Q: A tryptophan near the target's N-terminus stands out at this site. The target is a putative N-acetylgalactosaminyl-diphosphoundecaprenol glucuronosyltransferase from Flavobacteriaceae: MQTDDLWKPQKLEKQLKFMLAYNANVSFSSYDLMTENGKHLSKTVKALPKLSYKKFLKCNYIGNLTGMYNAKTLGKIYAPNLRKCQDWLLWLSAVKKSNKPAIGLKESLAIYRVRKNSISANKFNLLKYNYLVYRRGLGFSVLKSLYCLTLFLAEYFFVKSKQTVTSQKM

The starting design is a 66-residue minibinder: QPPPREVDVLKAEPAAAAEAKRKGEPPKPLHEFVVLVNSERLLEQAKEQVEKGEVGIAVTEVVEDQ

Folding the sequences together gives this model.
């Protein structure tokens, strides 16, 4: 069964124009959800209008499929070689180097395929990989990494979970 | 899983694009923007959108979400 995610028509053009219009260094967009079988769930994960580095450290707010950064301004961004979290670390680096918030585009430009056996469905792996982002990816101390992990849990369950809204497809 | 790949998304300045076309060269980019793709399907969509839109593109690397 194919599990590929998709971009919507004109995603690149729309997002590039958006970045130029707002003089953004990093942008991202909302995205829709579909099942593994390709059925659209009529749900959209809404992009935050602005995403500061401090906020982004608490939880991965940039869907990897939706990010775009200005390499002419920032240079090429390289993520640490850390399995399962390279995308989040890459975007964290981009936002930090930008010294400006990432700017969220309200329009949904992508469709994410939700899988039943995803890493986020396994709570042990969720905790493990997020701790490793702080400890190994960002080089925080053990104590700082555990503190950041508690902030992650609060953000994930009480804040980010509220960004998914039902959309009408009529 | 293969490593993620980057797609450089470029927009050429119109005057520079006209000069490059006259010389038979690819247009010079105005901006160098990067997106990440995690599959050959998304890479194909990127190529299609460049072909149909105002976006110039130079693919250097595809970054796959792990």
């Amino acid at each position: 069964m194919q599990t590929d995610d998709l971009w919507k028509p004109q995603k690149l053009e729309k997002q590039l124009k958006f970045m130029l219009a707002y003089n953004a260094n990093v942008s991202f967009s909302s995205y829709d959800l579909m099942t593994e079988n390709g059925k659209h769930l009529s749900k959209t994960v809404k992009a935050l209008p602005k995403l500061s580095y401090k906020k982004f450290l608490k939880c991965n707010y940039i869907g990897n499929l939706t990010g775009m950064y200005n390499a002419k301004t920032l240079g090429k961004i390289y993520a640490p070689n850390l399995r399962k979290c390279q995308d989040w670390l890459l975007w964290l680096s981009a936002v930090k180097k930008s010294n400006k918030p990432a700017i969220g585009l309200k329009e949904s430009l992508a469709i994410y395929r939700v899988r039943k056996n995803s890493i986020s469905a396994n709570k042990f792996n969720l905790l493990k990989y997020n701790y490793l982002v702080y400890r190994r990816g960002l080089g925080f101390s053990v104590l700082k990494s555990l503190y950041c992990l508690t902030l992650f849990l609060a953000e994930y369950f009480f804040v980010k979970s509220k960004q998914t809204v039902t959309s009408q497809k009529m | 899983q293969p490593p993620p790949r980057e797609v450089d998304v470029l927009k050429a300045e119109p005057a520079a694009a006209a000069e490059a076309k006259r010389k038979g060269e690819p247009p010079k980019p105005l901006h160098e923007f990067v997106v990440l793709v995690n599959s050959e399907r998304l890479l194909e969509q990127a190529k299609e959108q460049v072909e149909k839109g105002e976006v110039g593109i130079a693919v250097t690397e595809v970054v796959e979400d792990q």

How do they meet?

A: Binder Val35, Val37, Leu42, Gln45 and Ala46 surround that tryptophan, target Trp7, while the binder's second strand pairs with the backbone around target Tyr69. These structures and binding effects may be plausible, but all are computed, not measured. Every change is made to the binder, on the best design so far, called the template.

Q: Is the variant with threonine in place of Asp8, glutamate in place of Val55 and asparagine in place of Asp65 a gain?

A: Yes, it gains predicted binding and becomes the template. Position 55 leaves target Leu16, and the other changed residues make little contact. Binder Pro29 gains a backbone hydrogen bond to target Lys72, while binder Thr60 loses its bond to target Lys76. None of this clearly explains the gain.

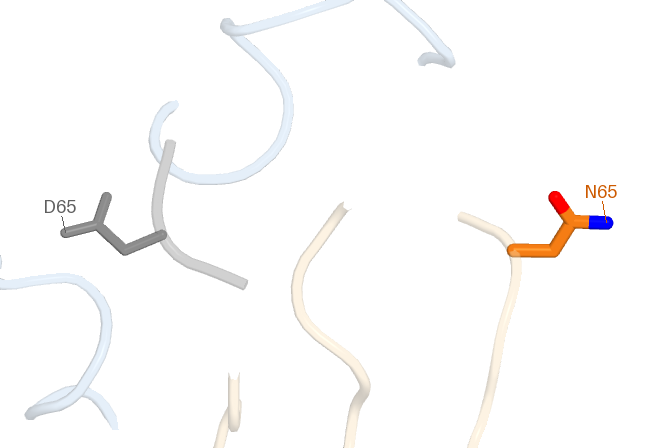
Asparagine (orange) in place of Asp65 (gray, old binder overlaid on the new pose), with no target residue (otherwise blue) near enough to draw. These views use one predicted model apiece and draw its polar contacts as dashes; a bond that most other predictions lack is treated as absent in the text.

Q: What's the binding outcome of isoleucine in place of Val9, leucine in place of Phe33 and threonine in place of Gln66?

A: No meaningful shift is predicted. Leucine loses target Leu20 but keeps the ring's other partners, including Leu16 and Met19, so a smaller hydrophobic residue apparently suffices.

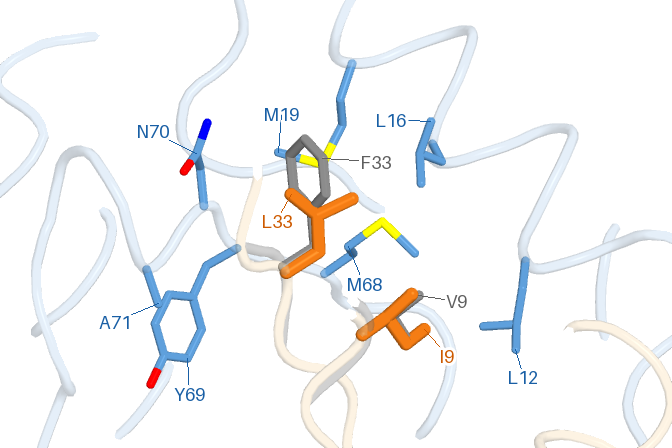
Leucine in place of Phe33 and isoleucine in place of Val9, with target Leu12, Leu16 and Met19.

Q: Do leucine in place of Val9, proline in place of Asn38 and glutamine in place of Leu42 cost us anything?

A: No cost; modelled binding holds. Glutamine trades contact with target Leu6 for a hydrogen bond to the backbone of target Asp5, and still lies against Trp7.

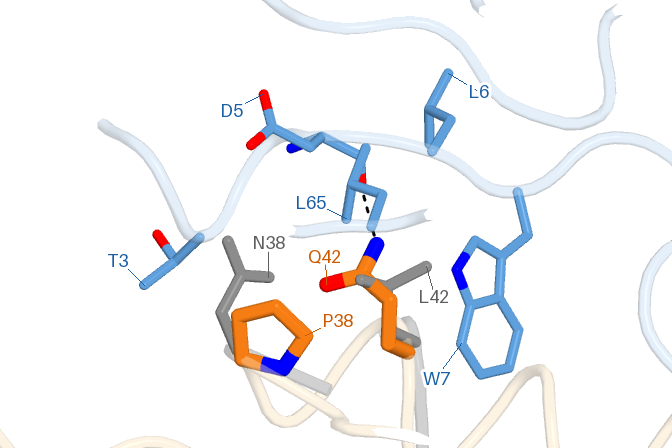
Glutamine in place of Leu42 and proline in place of Asn38, with target Asp5, Trp7 and Leu65.

Q: Should alanine in place of Pro27, methionine in place of Gln49 and leucine in place of Ile57 count as a gain?

A: No, predicted binding is neutral. Methionine gives up glutamine's hydrogen bonds to the backbone of target Lys8, Lys11 and Leu12. New packing, including binder Leu57 against target Glu13, may compensate.

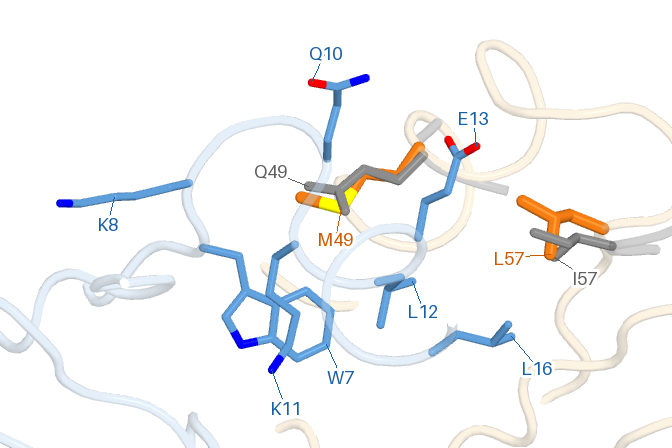
Methionine in place of Gln49 and leucine in place of Ile57, with target Trp7, Leu12 and Glu13.

Q: What comes of aspartate in place of Glu6, arginine in place of Gln49 and leucine in place of Ile57?

A: A predicted reduction. Aspartate forms a salt bridge with target Lys76, and arginine with target Glu13, but glutamine's bonds to the target backbone vanish. Charge pairing may be a poor substitute for them.

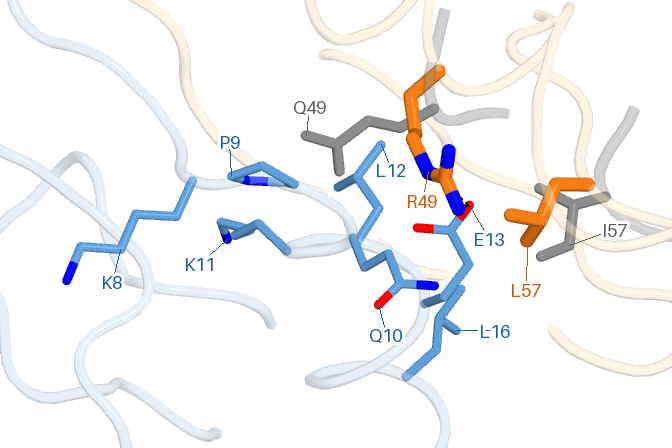
Arginine in place of Gln49 and leucine in place of Ile57, with target Gln10 and Glu13.

Q: Is there a cost to isoleucine in place of His31, tyrosine in place of Asn38 and phenylalanine in place of Ser39?

A: Yes, computed binding drops. Tyrosine hydrogen-bonds to target Asp87, but position 39 leaves target Asp4, and contacts with target Trp7 and Lys72 are lost elsewhere. Bulky rings may fit this binder loop badly.

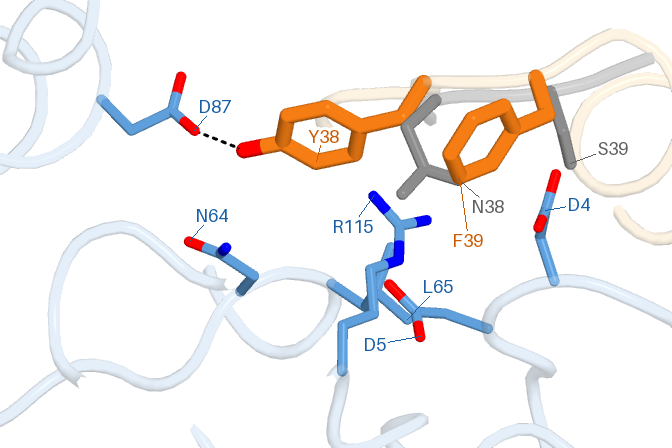
Tyrosine in place of Asn38 and phenylalanine in place of Ser39, with target Asp4, Leu65 and Asp87.

Q: Should aspartate in place of Glu32 be considered a gain-of-binding variant?

A: No, it is predicted to be neutral. Its backbone keeps the hydrogen bond to target Ala71, though not the one to Lys72.

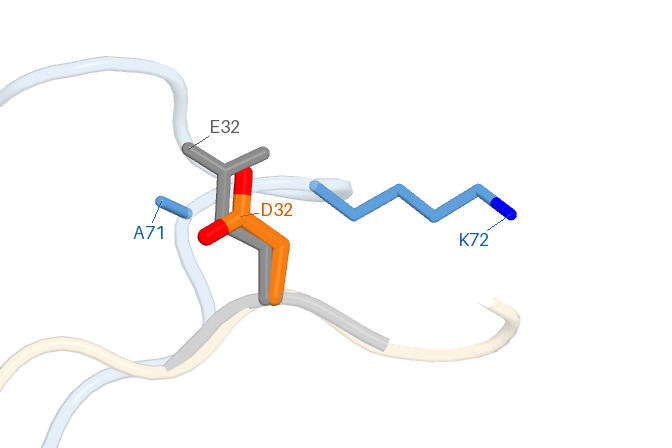
Aspartate in place of Glu32, with target Ala71 and Lys72.

Q: What's the outcome of glutamine in place of Pro4, arginine in place of Glu32 and leucine in place of Val34?

A: No real shift in modelled binding, despite glutamine's new hydrogen bonds to target Asn64 and Asp87. Strand pairing survives the charge reversal at 32, probably because it relies on backbone atoms.

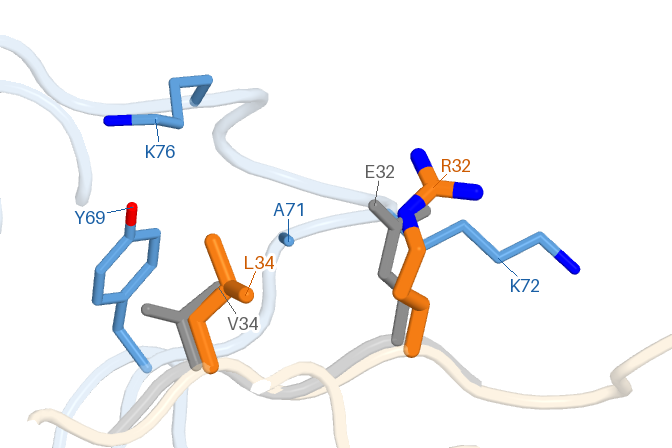
Leucine in place of Val34 and arginine in place of Glu32, with target Tyr69, Ala71 and Lys72.

Q: Does proline in place of Glu55 cost us anything?

A: No, binding is expected to hold. Neither residue keeps hold of the target from this loop.

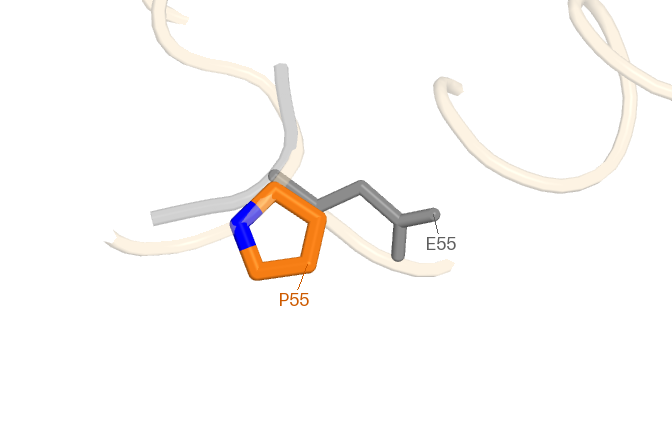
Proline in place of Glu55, with no target residue near enough to draw.

Q: Do alanine in place of Leu30, isoleucine in place of Glu32 and isoleucine in place of Val50 bring a gain?

A: No, the prediction is neutral. Binder Ala30 makes a backbone hydrogen bond to target Lys72, and binder Ile50 settles against target Leu12, without evident benefit.

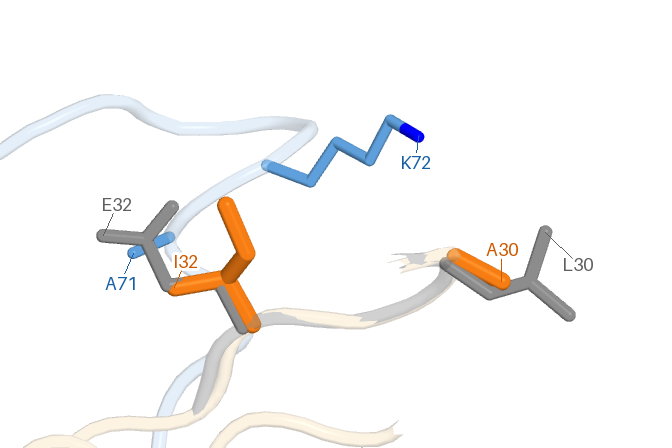
Isoleucine in place of Glu32 and alanine in place of Leu30, with target Ala71 and Lys72.

Q: What's the binding outcome of serine in place of Asn38?

A: No meaningful predicted shift. Contact with target Leu65 disappears, suggesting that it contributes little.

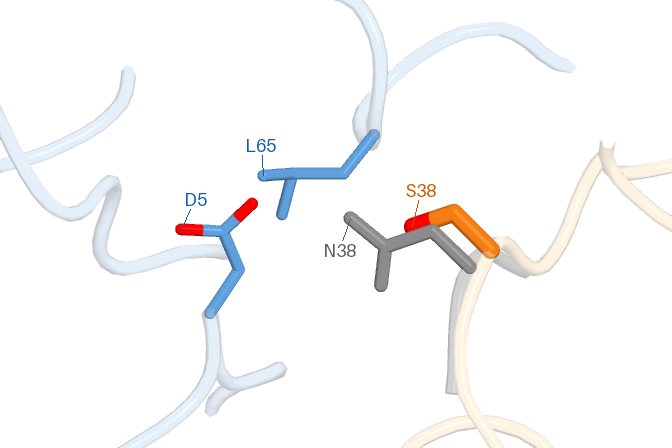
Serine in place of Asn38, with target Asp5 and Leu65.

Q: Does alanine in place of His31 cost any binding?

A: No, it holds in the prediction. Alanine hardly reaches target Leu20, so histidine's packing there seems dispensable.

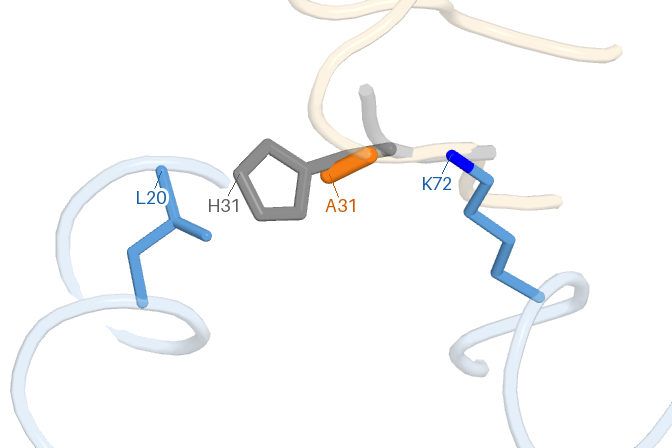
Alanine in place of His31, with target Leu20 and Lys72.

Q: Is the variant with aspartate in place of Glu32, methionine in place of Gln45 and glycine in place of Ala46 a gain?

A: No, computed binding is level. Methionine loses the hydrogen bond to the backbone of target Trp7, and glycine only grazes that residue. Methionine's added contact with target Leu6 may offset this.

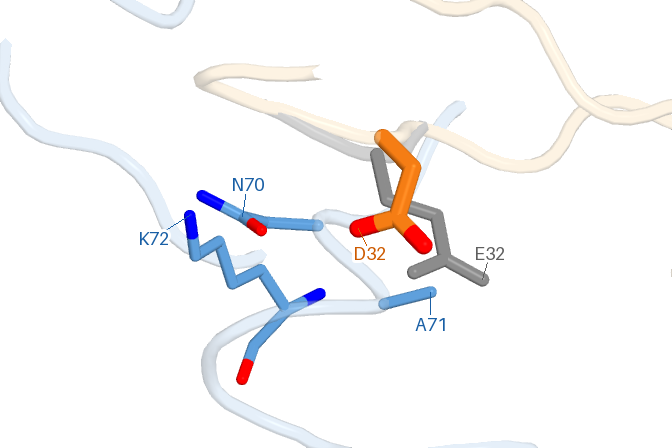
Aspartate in place of Glu32, with target Asn70, Ala71 and Lys72.

Q: What comes of arginine in place of Lys11, aspartate in place of Glu32 and phenylalanine in place of Glu54?

A: A predicted improvement, and the new template. Where glutamate scarcely met the target helix, phenylalanine lies against its Leu12, Glu13 and Leu16, and binder Glu55 gains backbone hydrogen bonds to target Glu13 and Lys17. Arginine simply keeps contact with target Leu20, and aspartate alone is neutral. Burying the leucines under a ring is the likeliest cause, though no variant isolates it.

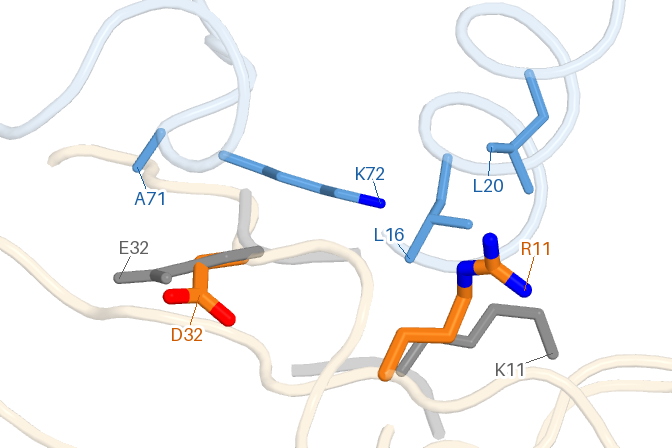
Aspartate in place of Glu32 and arginine in place of Lys11, with target Leu20, Ala71 and Lys72.

Q: Do alanine in place of Val34, glutamate in place of Leu36 and phenylalanine in place of Leu42 cost us anything?

A: Yes, predicted binding falls sharply. Position 34 loses its backbone pairing and packing with target Tyr69, and position 36 leaves target Leu90 and Trp91, a nonpolar patch ill suited to a charge. Phenylalanine keeps target Leu6 and Trp7, so the strand changes are the likelier culprits.

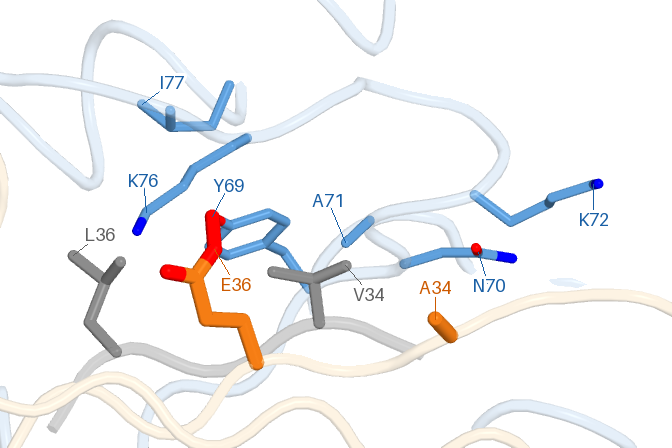
Glutamate in place of Leu36 and alanine in place of Val34, old binder overlaid on the new pose, with target Tyr69 and Ala71.

Q: Should glycine in place of Asp32 be considered a gain?

A: No, modelled binding is neutral. The backbone bond to target Ala71 persists without any side chain.

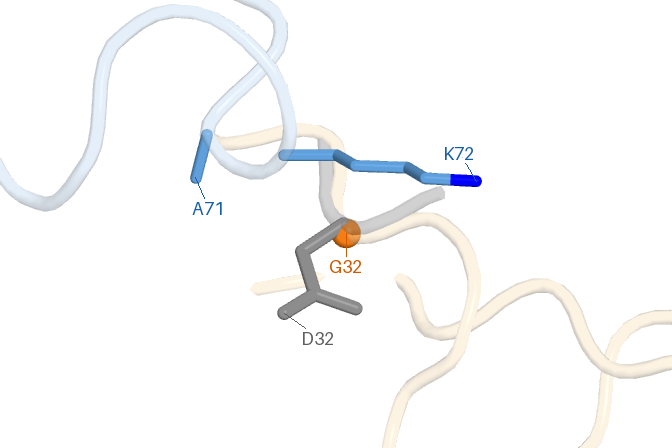
Glycine in place of Asp32, with target Ala71 and Lys72.

Q: What's the binding outcome of aspartate in place of His31?

A: A predicted improvement, carried forward as the template. Aspartate leaves target Leu20 and Lys72 to hydrogen-bond with target Asn70, and binder Glu64 gains a salt bridge to target Lys76. Since alanine here is neutral on an earlier template, the new polar contacts probably matter more than removing the ring.

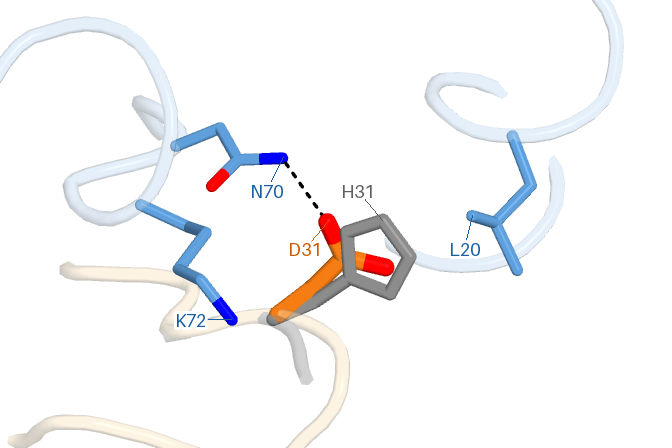
Aspartate in place of His31, with target Leu20, Asn70 and Lys72.

Q: Does methionine in place of Gln49, by itself, cost us anything?

A: Yes, a large loss is predicted. Methionine touches target Trp7, Pro9 and Leu12 but cannot replace the amide's hydrogen bonds to the target backbone. Its earlier neutral showing may reflect the accompanying changes or the different template.

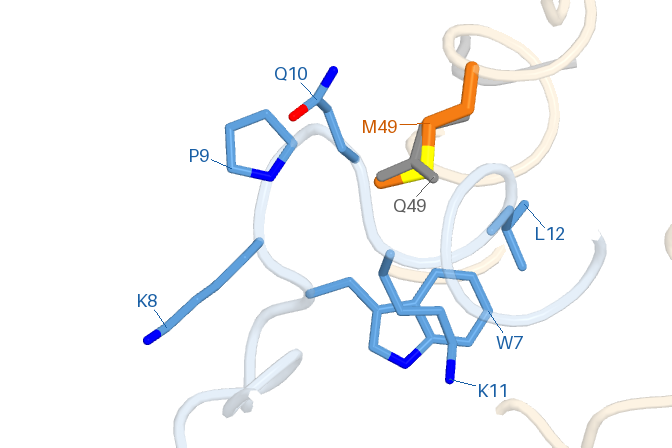
Methionine in place of Gln49, with target Trp7 through Leu12.

Q: Which design comes out best?

A: The one carrying Thr8, Arg11, Asp31, Asp32, Phe54, Glu55 and Asn65. Its interface is confidently modelled, and it is predicted to bind far better than the start: QPPPREVTVLRAEPAAAAEAKRKGEPPKPLDDFVVLVNSERLLEQAKEQVEKGFEGIAVTEVVENQ

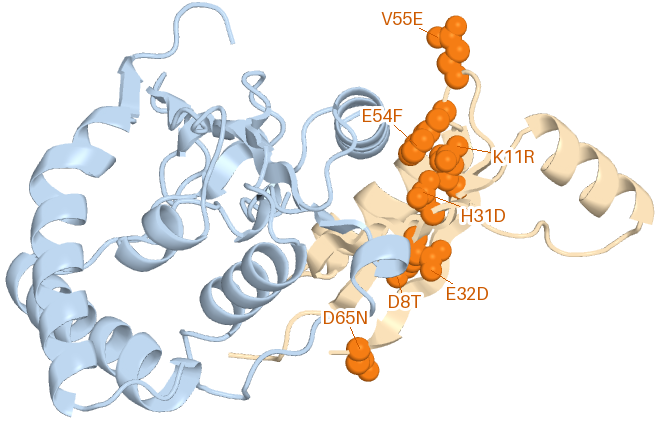
The final complex, target pale blue and binder pale orange, with side chains that differ from the start as orange spheres.

Q: What does this target want from a binder?

A: The predictions favor a strand paired with target Tyr69 and Ala71, carrying hydrophobic side chains at binder positions 33 to 36, alongside a helix that covers target Trp7. They favor glutamine at 49 to bond with the target backbone, aspartate at 31 to reach target Asn70, and probably an aromatic ring at 54 over target Leu12 and Leu16. Binder position 32 tolerates many side chains. They disfavor replacing binder Gln49, putting large rings at both 38 and 39, and shrinking 34 while adding a charge at 36.